The target is a DUF4123 domain-containing protein from Burkholderiaceae.

Target sequence: MSAALDEILDRAIYRFGPLARLYALVDGMLAQMHGFGYPEPGAGSWGLFSMTADAPLVQAGPWLMDTAKATASNLAVATGLAAGAGGTSWLISQQDLRPLADALTQRLNARMPDGTVSLVRWYDARLLPEIAGGVMTQEQREMFFMPVVDWMVEVGGQLTRVWTSYA

Starting minibinder sequence: MVKIVIPQFKIYKEALKDDPDVVFEVGKLISFLEKIAKDGYKPELLDELVSLSKKAMKVVKSNAFKDIANMYIDYVS

Predicted complex (target, then binder):
């Protein structure tokens, strides 16, 4: 985990208290496509497609990892994607793994202007900045990002902040 | 665009390889898209693309799959 992420987490703990935790959000499809293999079930990790209509594809969906509790092998997928073209999202939240995962899962499907419900691929680190900045209104961003205090994406080792609750 | 969606369909097909209806219908869709990647898209292909995509969506029954299939249909339409 990079020195930049450590400093960002330290600042969040200072501002919001010791319950602030750093999570990785990994697109399982990109992990497989880029040769890392799928993330695996285990301590500190949860597949967001679990308990949804997309559960049969959970391996290739979004995975949330508590960086303090996840296995070294799952964290290696997250850091490997962050360094490469696939990308990783980094979230800071005061919520525990499962409540945060549940909140994020509720955000997977959006009602489109034509009335249909579609999956929104915001968990693809390459796409989130355009979705948040180019598609969402400010009110929609405030509602979407409410579970977190900080949301960053890292692609090719370039860390970009998409949302922050402070400053 | 077609070269971006083909690997994603292949990932979903492999993840669901125990369902022979998925393997069959998604395999047909993938083969059709590979021909488009080689020969280029033409408007007369739209009806078959939509038909193959709907058959694949019927057997996969996944919002993640439908998203990718509909994204490509919207792209070429």
């Amino acid at each position: 985990m990079s020195a930049a992420l450590d400093e960002i987490l330290d600042r969040a703990i200072y501002r919001f208290g010791p319950l602030a935790r750093l999570y990785a959000l990994v697109d399982g499809m990109l992990a497989q496509m880029h040769g890392f293999g799928y993330p695996e079930p285990g301590a500190g990790s949860w597949g967001l497609f679990s308990m949804t209509a997309d559960a049969p594809l959970v391996q290739a969906g979004p995975w949330l990892m508590d960086t303090a509790k996840a296995t070294a092998s799952n964290l290696a997928v997250a850091t490997g994607l962050a360094a490469g073209a696939g990308g990783t999202s980094w979230l800071i939240s005061q919520q525990d793994l499962r409540p945060l995962a549940d909140a994020l899962t509720q955000r997977l499907n959006a009602r489109m202007p034509d009335g249909t419900v579609s999956l929104v691929r915001w968990y693809d680190a390459r796409l989130l900045p355009e979705i948040a900045g180019g598609v969402m209104t400010q009110e929609q961003r405030e509602m979407f990002f409410m579970p977190v205090v900080d949301w960053m994406v890292e692609v090719g080792g370039q860390l970009t902040r998409v949302w922050t609750s402070y400053a | 665009m077609v070269k971006i969606v083909i690997p994603q369909f292949k990932i979903y097909k492999e993840a669901l390889k125990d369902d022979p209806d998925v393997v069959f219908e998604v395999g047909k869709l993938i083969s059709f898209l590979e021909k488009i990647a080689k020969d280029g898209y033409k408007p007369e292909l739209l009806d078959e693309l939509v038909s193959l995509s709907k058959k694949a969506m019927k057997v996969v029954k996944s919002n993640a799959f439908k998203d990718i299939a509909n994204m490509y249909i919207d792209y070429v339409s």

All structures and outcomes described here are computed predictions, and none has been tested by experiment.

The first trial makes the swap D67F in helix 4 of the binder, where Asp67 grazes the target's Leu119 and Arg121. The swap is computed to be unfavorable, and the starting design remains the current lead. The variant cannot be placed on the target with confidence. A phenyl ring may be too bulky here, and it also removes a negative charge from beside an arginine.

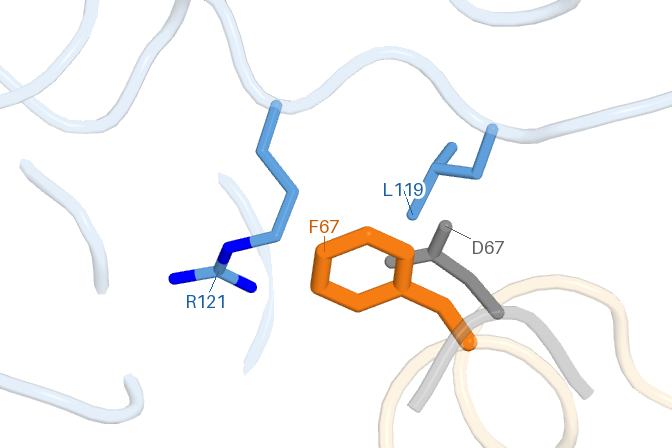
The D67F swap beside target Leu119 and Arg121, with the old side chain in gray, the new one in orange and target residues in blue. Dashes in these pictures mark polar contacts in a single prediction; the text follows the consensus of the predictions, so the two can differ.

The second trial combines Q8T, S62Y and N63Y. Binder Gln8, in helix 1, rests on target Met29. Loop residue Ser62 touches target Leu57 and hydrogen-bonds to target Asp54, which also makes a backbone hydrogen bond with Asn63 of helix 4. The combination is computed to be strongly unfavorable and is discarded. No reliable pose emerges. Two tyrosines could crowd the bonds around Asp54, although no single swap can be blamed.

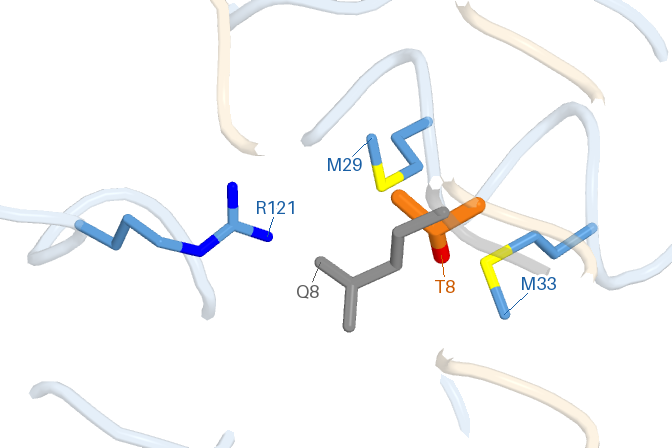
Q8T with target Met29, Met33 and Arg121, the variant laid onto the earlier pose.

The third trial tests S62K alone, replacing the serine that contacts target Asp54 and Leu57. The computed effect is strongly unfavorable, and the serine stays. The variant has no dependable placement. Although lysine could in principle pair with aspartate, a long, flexible chain is probably a poor substitute for a short hydroxyl held close to Asp54.

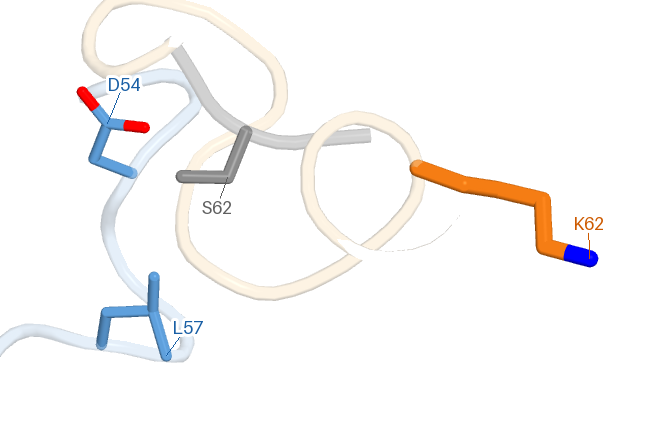
S62K with target Asp54 and Leu57, the variant laid onto the earlier pose.

In the fourth trial, S51K alters a helix 3 serine that has no lasting contact with the target. It is computed to be neutral and is not kept. Lys51 also stays clear of the target, which likely explains the indifference. A hydrogen bond appears between binder Asn63 and target Asn109, without evident benefit.

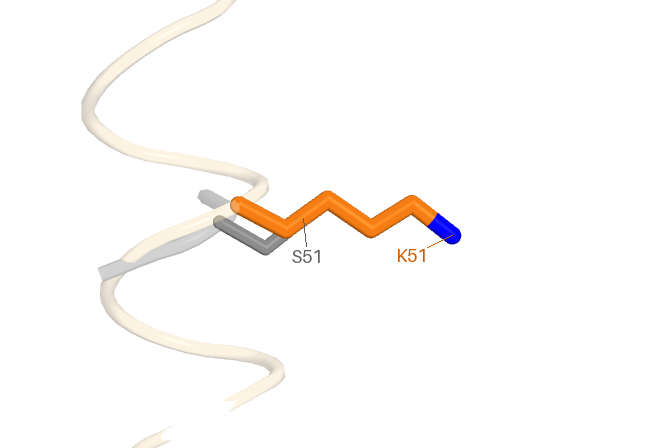
S51K, with no target residue near enough to be drawn.

The fifth trial pairs D67S with Y75H, both in helix 4. Asp67 lightly touches target Leu119 and Arg121, while Tyr75 has no consistent partner. The pair is computed to be favorable, and the variant becomes the current lead. Ser67 hydrogen-bonds to the backbone of Leu119, binder Asn63 bonds to target Asn109, and His75 remains unengaged. A small hydroxyl plausibly suits this target strand better than a carboxylate, but the two swaps are not tested separately.

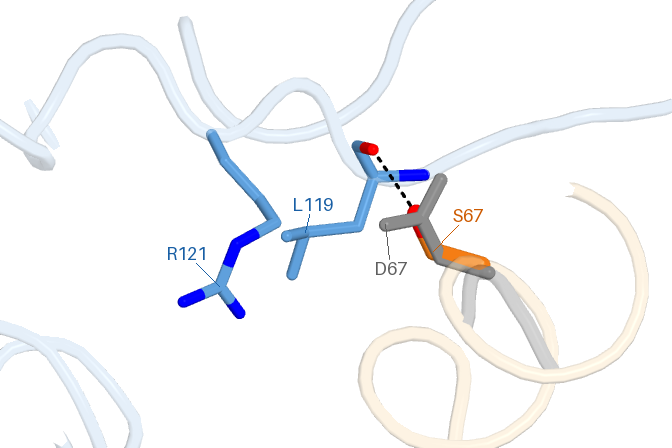
D67S with target Leu119 and Arg121.

The sixth trial introduces Q8H and A64V. In the current lead, Gln8 lies against target Met29 and Met33, while Ala64, in helix 4, sits on target Phe49 and makes a backbone hydrogen bond to target Asp54. Together the swaps are computed to be strongly unfavorable, and both are dropped. The pose becomes uncertain. Branched valine may not fit where a methyl group does, though the histidine could also contribute.

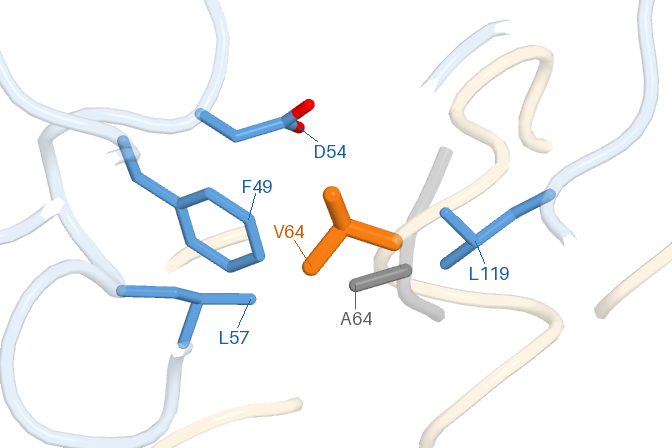
A64V with target Phe49, Asp54, Leu57 and Leu119.

The seventh trial, A64N, changes only the alanine that meets target Phe49 and Asp54. This is computed to be unfavorable by a wide margin, so the current lead stands. No trustworthy pose is found. Asparagine presumably pushes a larger, polar group into a close, partly hydrophobic contact.

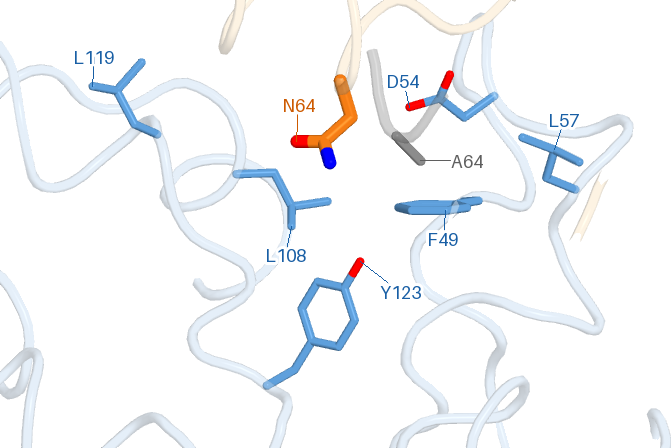
A64N amid target residues including Phe49, Asp54, Leu57 and Leu119.

The eighth trial makes A64K at the same contact with target Phe49 and Asp54. Lysine is computed to be strongly unfavorable and is rejected. Again the binder has no well-defined placement. Burying a charge would be costly, but the shared result with asparagine suggests that size matters too.

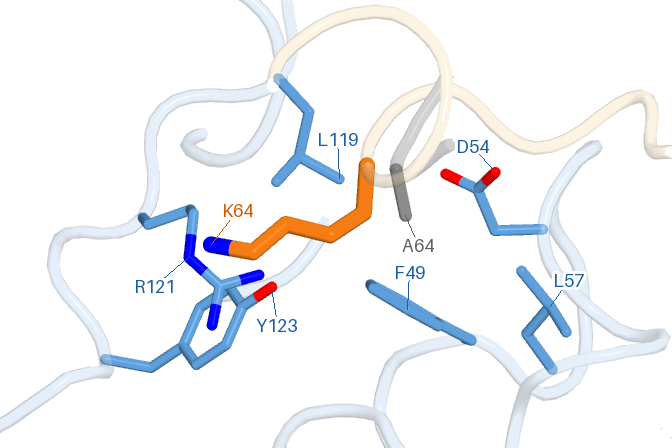
A64K laid onto the earlier pose, with target residues including Phe49, Asp54 and Arg121.

The ninth trial combines Q8M, at the contact with target Met29 and Met33, and A64P, at the contact with target Phe49 and Asp54. The computed outcome is strongly unfavorable, and neither swap is retained. Met8 keeps both methionine contacts. Pro64 touches target Phe49, Asp54, Leu57 and Leu119, but the backbone hydrogen bond is gone. Proline has no amide hydrogen to donate, which makes it the likelier cause, although its effect is not isolated.

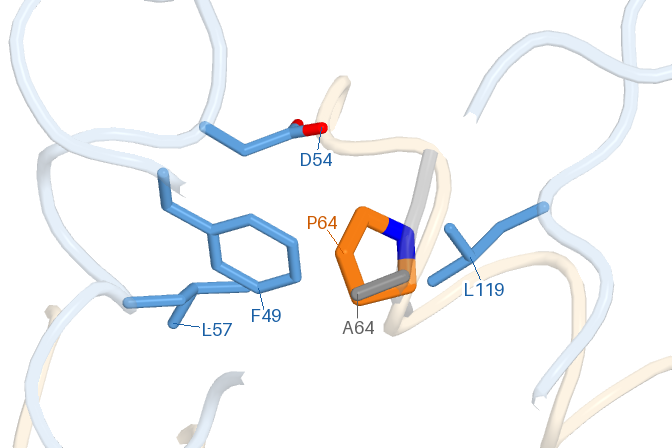
A64P with target Phe49, Asp54, Leu57 and Leu119.

In the tenth trial, A64I puts isoleucine in place of the alanine beside target Phe49 and Asp54. The swap is computed to be strongly unfavorable, leaving the current lead in place. Ile64 touches Asp54 and keeps the backbone bond but loses Phe49. The hydrogen bonds from binder Asn63 to target Asn109 and from binder Ser67 to target Leu119 also disappear. The extra bulk probably levers this part of the helix away from the target.

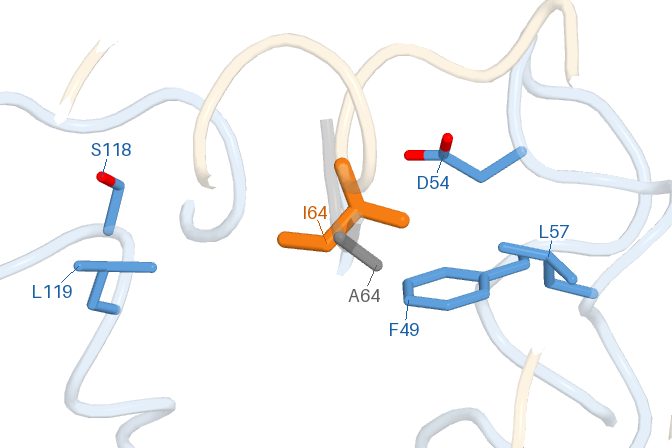
A64I with target Phe49, Asp54, Leu57, Ser118 and Leu119.

The eleventh trial, I68Q, replaces a helix 4 isoleucine that leans on target Met29. The computed outcome is essentially unchanged, and isoleucine is retained. Gln68 only brushes target Arg121, and binder Asn63 loses its bond to target Asn109. Neither that bond nor the isoleucine's contact seems decisive in this pose.

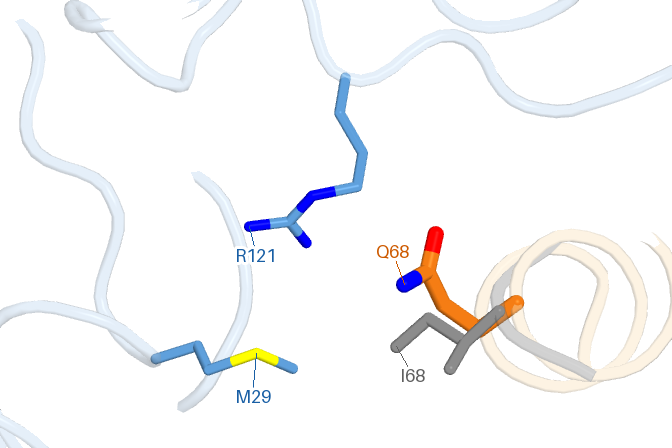
I68Q with target Met29 and Arg121.

The twelfth trial makes I11F in helix 1, where Ile11 nestles among target Met29, Gln32, Met33 and Tyr38. Phenylalanine is computed to be strongly unfavorable and is set aside. The variant cannot be positioned reliably. Since both side chains are hydrophobic, the likely difficulty is shape, with a rigid ring failing to fit the space that isoleucine fills.

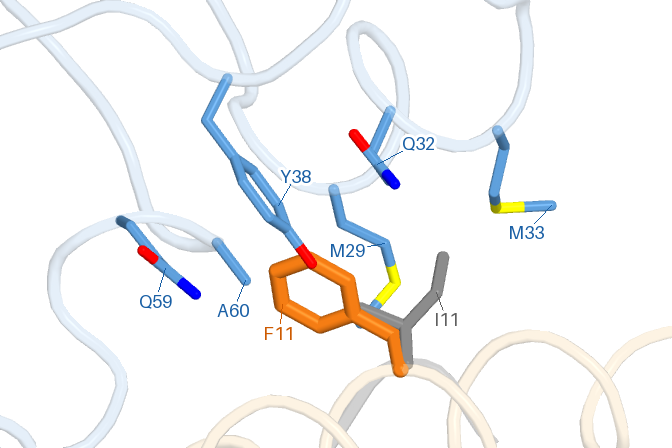
I11F laid onto the earlier pose, with target residues including Met29, Gln32, Met33 and Tyr38.

The thirteenth trial brings together P7K, K58G and K61D. Pro7 in helix 1 skims target Met33, Lys58 in helix 3 has no regular contact, and loop residue Lys61 just reaches target Ala53. The set is computed to be favorable, and all three swaps enter the current lead. Lys7 and Gly58 make no stable contacts, while Asp61 grazes target Ala53 and Asp54. The pose shifts, however: binder Met1 now meets target Met33, and binder Ile4 meets target Met29 and Gln32. In exchange, binder Gln8 leaves Met29, and binder Ile11 leaves Gln32 and Met33. Removing a proline may let helix 1 settle differently, but the credit belongs to the set.

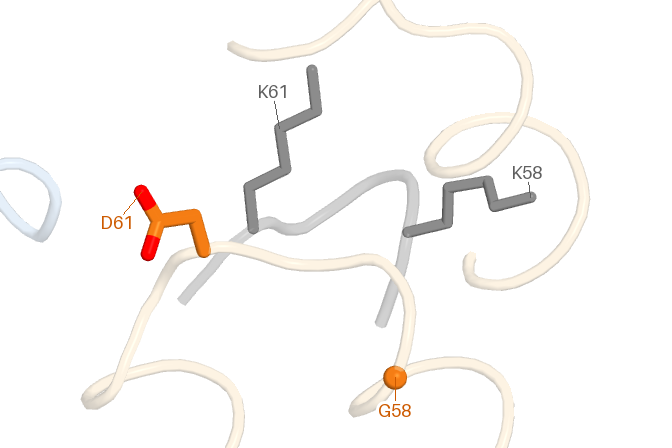
K61D and K58G, with no target residue near enough to be drawn.

The fourteenth trial tests L16Q in helix 1. Leu16, which lies on target Pro56 and Leu57 in the starting design, has no persistent contact in the shifted pose. The swap is computed to be strongly favorable and is carried forward. Gln16 lightly touches Pro56. Binder Ser67 now lies against target Leu119 and gives up a hydrogen bond to target Arg121, while binder Gln8 loses target Leu57. A polar residue may suit a position that has become exposed, but these contacts do not explain so large a gain.

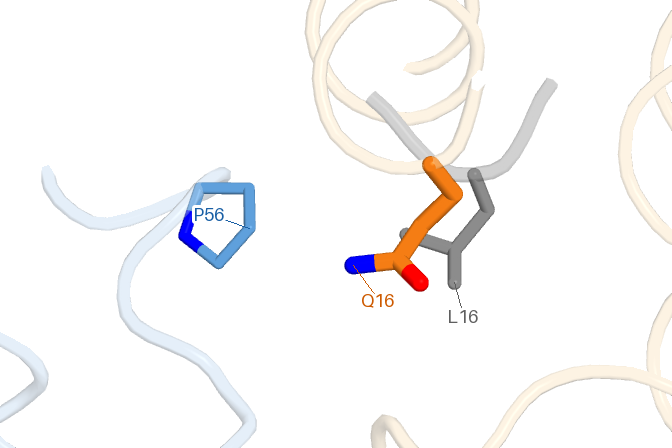
L16Q with target Pro56.

In the fifteenth trial, S67I replaces the serine resting on target Leu119. Isoleucine is computed to be unfavorable, so the serine stays. Ile67 contacts both Leu119 and target Arg121, and binder Gln8 regains target Leu57, so added contact does not guarantee improvement. Taken with D67F, this suggests that bulky hydrophobic groups fit poorly beside the strand and its neighboring arginine.

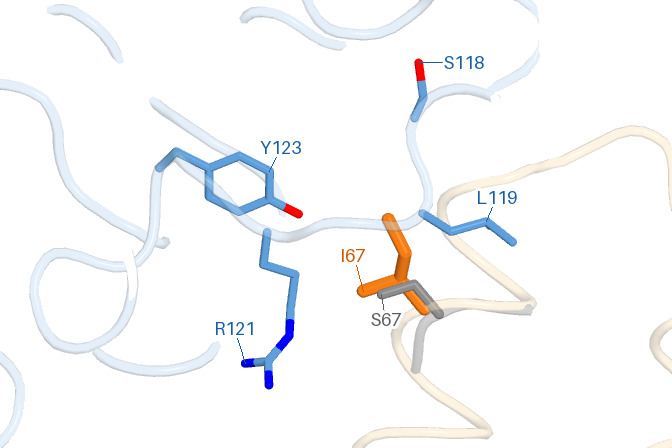
S67I with target Ser118, Leu119, Arg121 and Tyr123.

The sixteenth trial combines Q8W, A64H and F65V. Gln8 now touches target Ala60; Ala64 sits against target Phe49, Asp54 and Leu57 with its backbone bond intact; and Phe65, in helix 4, grazes Leu57. The trio is computed to be strongly unfavorable and is discarded. Trp8 spreads across target Met29, Phe49, Leu57 and Ala60, His64 keeps the alanine's contacts, and Val65 presses on Leu57. The binder shifts, bringing its Lys7, Ile11 and Gln16 onto target Met29, Leu57 and Pro56, respectively, while its Met1 and Ile4 lose contacts with the target helix. The two larger side chains may force a poorer arrangement, though their separate effects are unknown.

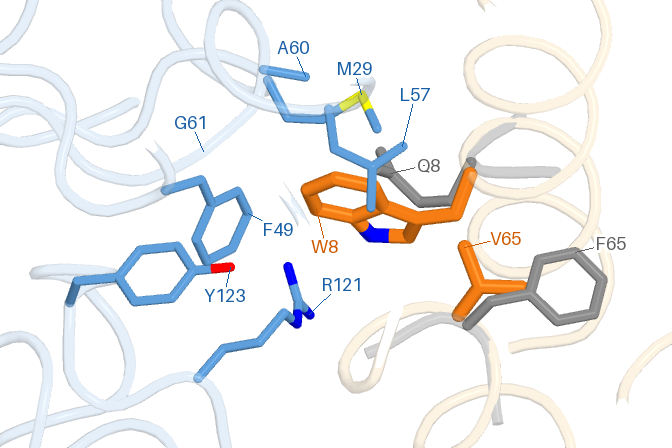
Q8W and F65V with target residues including Met29, Phe49, Leu57 and Ala60, the old binder laid onto the new pose.

The seventeenth trial pairs Q8F with G27S. Gln8 contacts target Ala60, whereas Gly27, in helix 2, has no settled target contact. The computed effect is unfavorable, and neither swap is kept. Phe8 reaches target Met29, Gln32, Leu57, Gln59 and Ala60, while Ser27 gains no partner. The contacts do not account for the decline, which could reflect crowding by the ring or an effect of serine on the binder's fold.

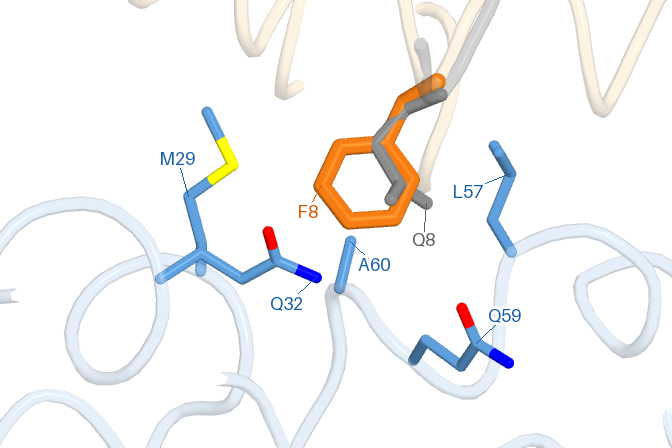
Q8F with target Met29, Gln32, Leu57, Gln59 and Ala60.

The eighteenth trial makes A64G, replacing the alanine that touches target Phe49, Asp54 and Leu57. Glycine is computed to be about neutral, and alanine is retained. Gly64 gives up the packing but preserves the backbone hydrogen bond to Asp54. That bond, together with a residue small enough to allow close approach, therefore seems to matter more than the methyl group.

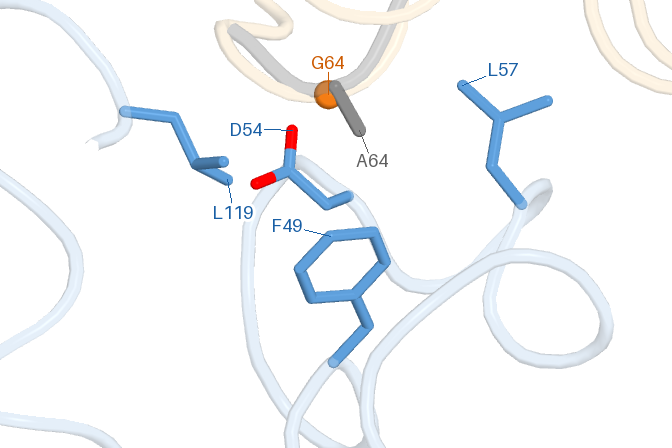
A64G with target Phe49, Asp54, Leu57 and Leu119.

The best design overall comes from the fourteenth trial and carries P7K, L16Q, K58G, K61D, D67S and Y75H. It is computed to be far more favorable than the start, and its interface is predicted with confidence.

Final sequence: MVKIVIKQFKIYKEAQKDDPDVVFEVGKLISFLEKIAKDGYKPELLDELVSLSKKAMGVVDSNAFKSIANMYIDHVS

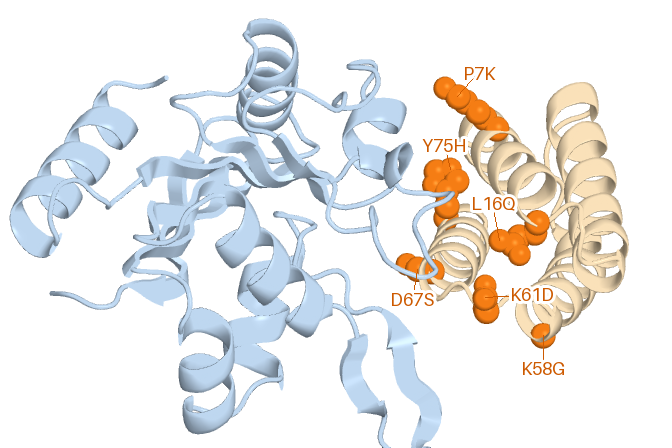
The whole final complex, with the target in pale blue, the binder in pale orange and side chains that differ from the start as orange spheres.

Against this target, the predictions favor a binder that closely approaches the loop containing Asp54. Binder Ser62 hydrogen-bonds to that aspartate, and Asn63 and Ala64 add backbone bonds. Position 62 is best left as a short, polar serine, and position 64 as alanine or glycine, since every variant with proline or a larger residue there fares much worse. Beside target Leu119, binder position 67 favors a small, polar residue over a bulky hydrophobic one.

Hydrophobic contacts complete the modelled interface. Binder Met1, Ile4, Ile68 and Met71 cover the patch formed by target Met29 and Met33, while binder Tyr12 and Ala15 cover that of target Pro56 and Leu57, although of these only Ile68 is varied, with little effect. At the rim, binder position 16 favors glutamine over leucine in the final pose. Large rings are best avoided at binder position 11, at least in the earlier pose, and possibly at position 8, where they appear only alongside other swaps. Above all, the predictions favor compact side chains and an available backbone hydrogen bond where the binder meets target Asp54.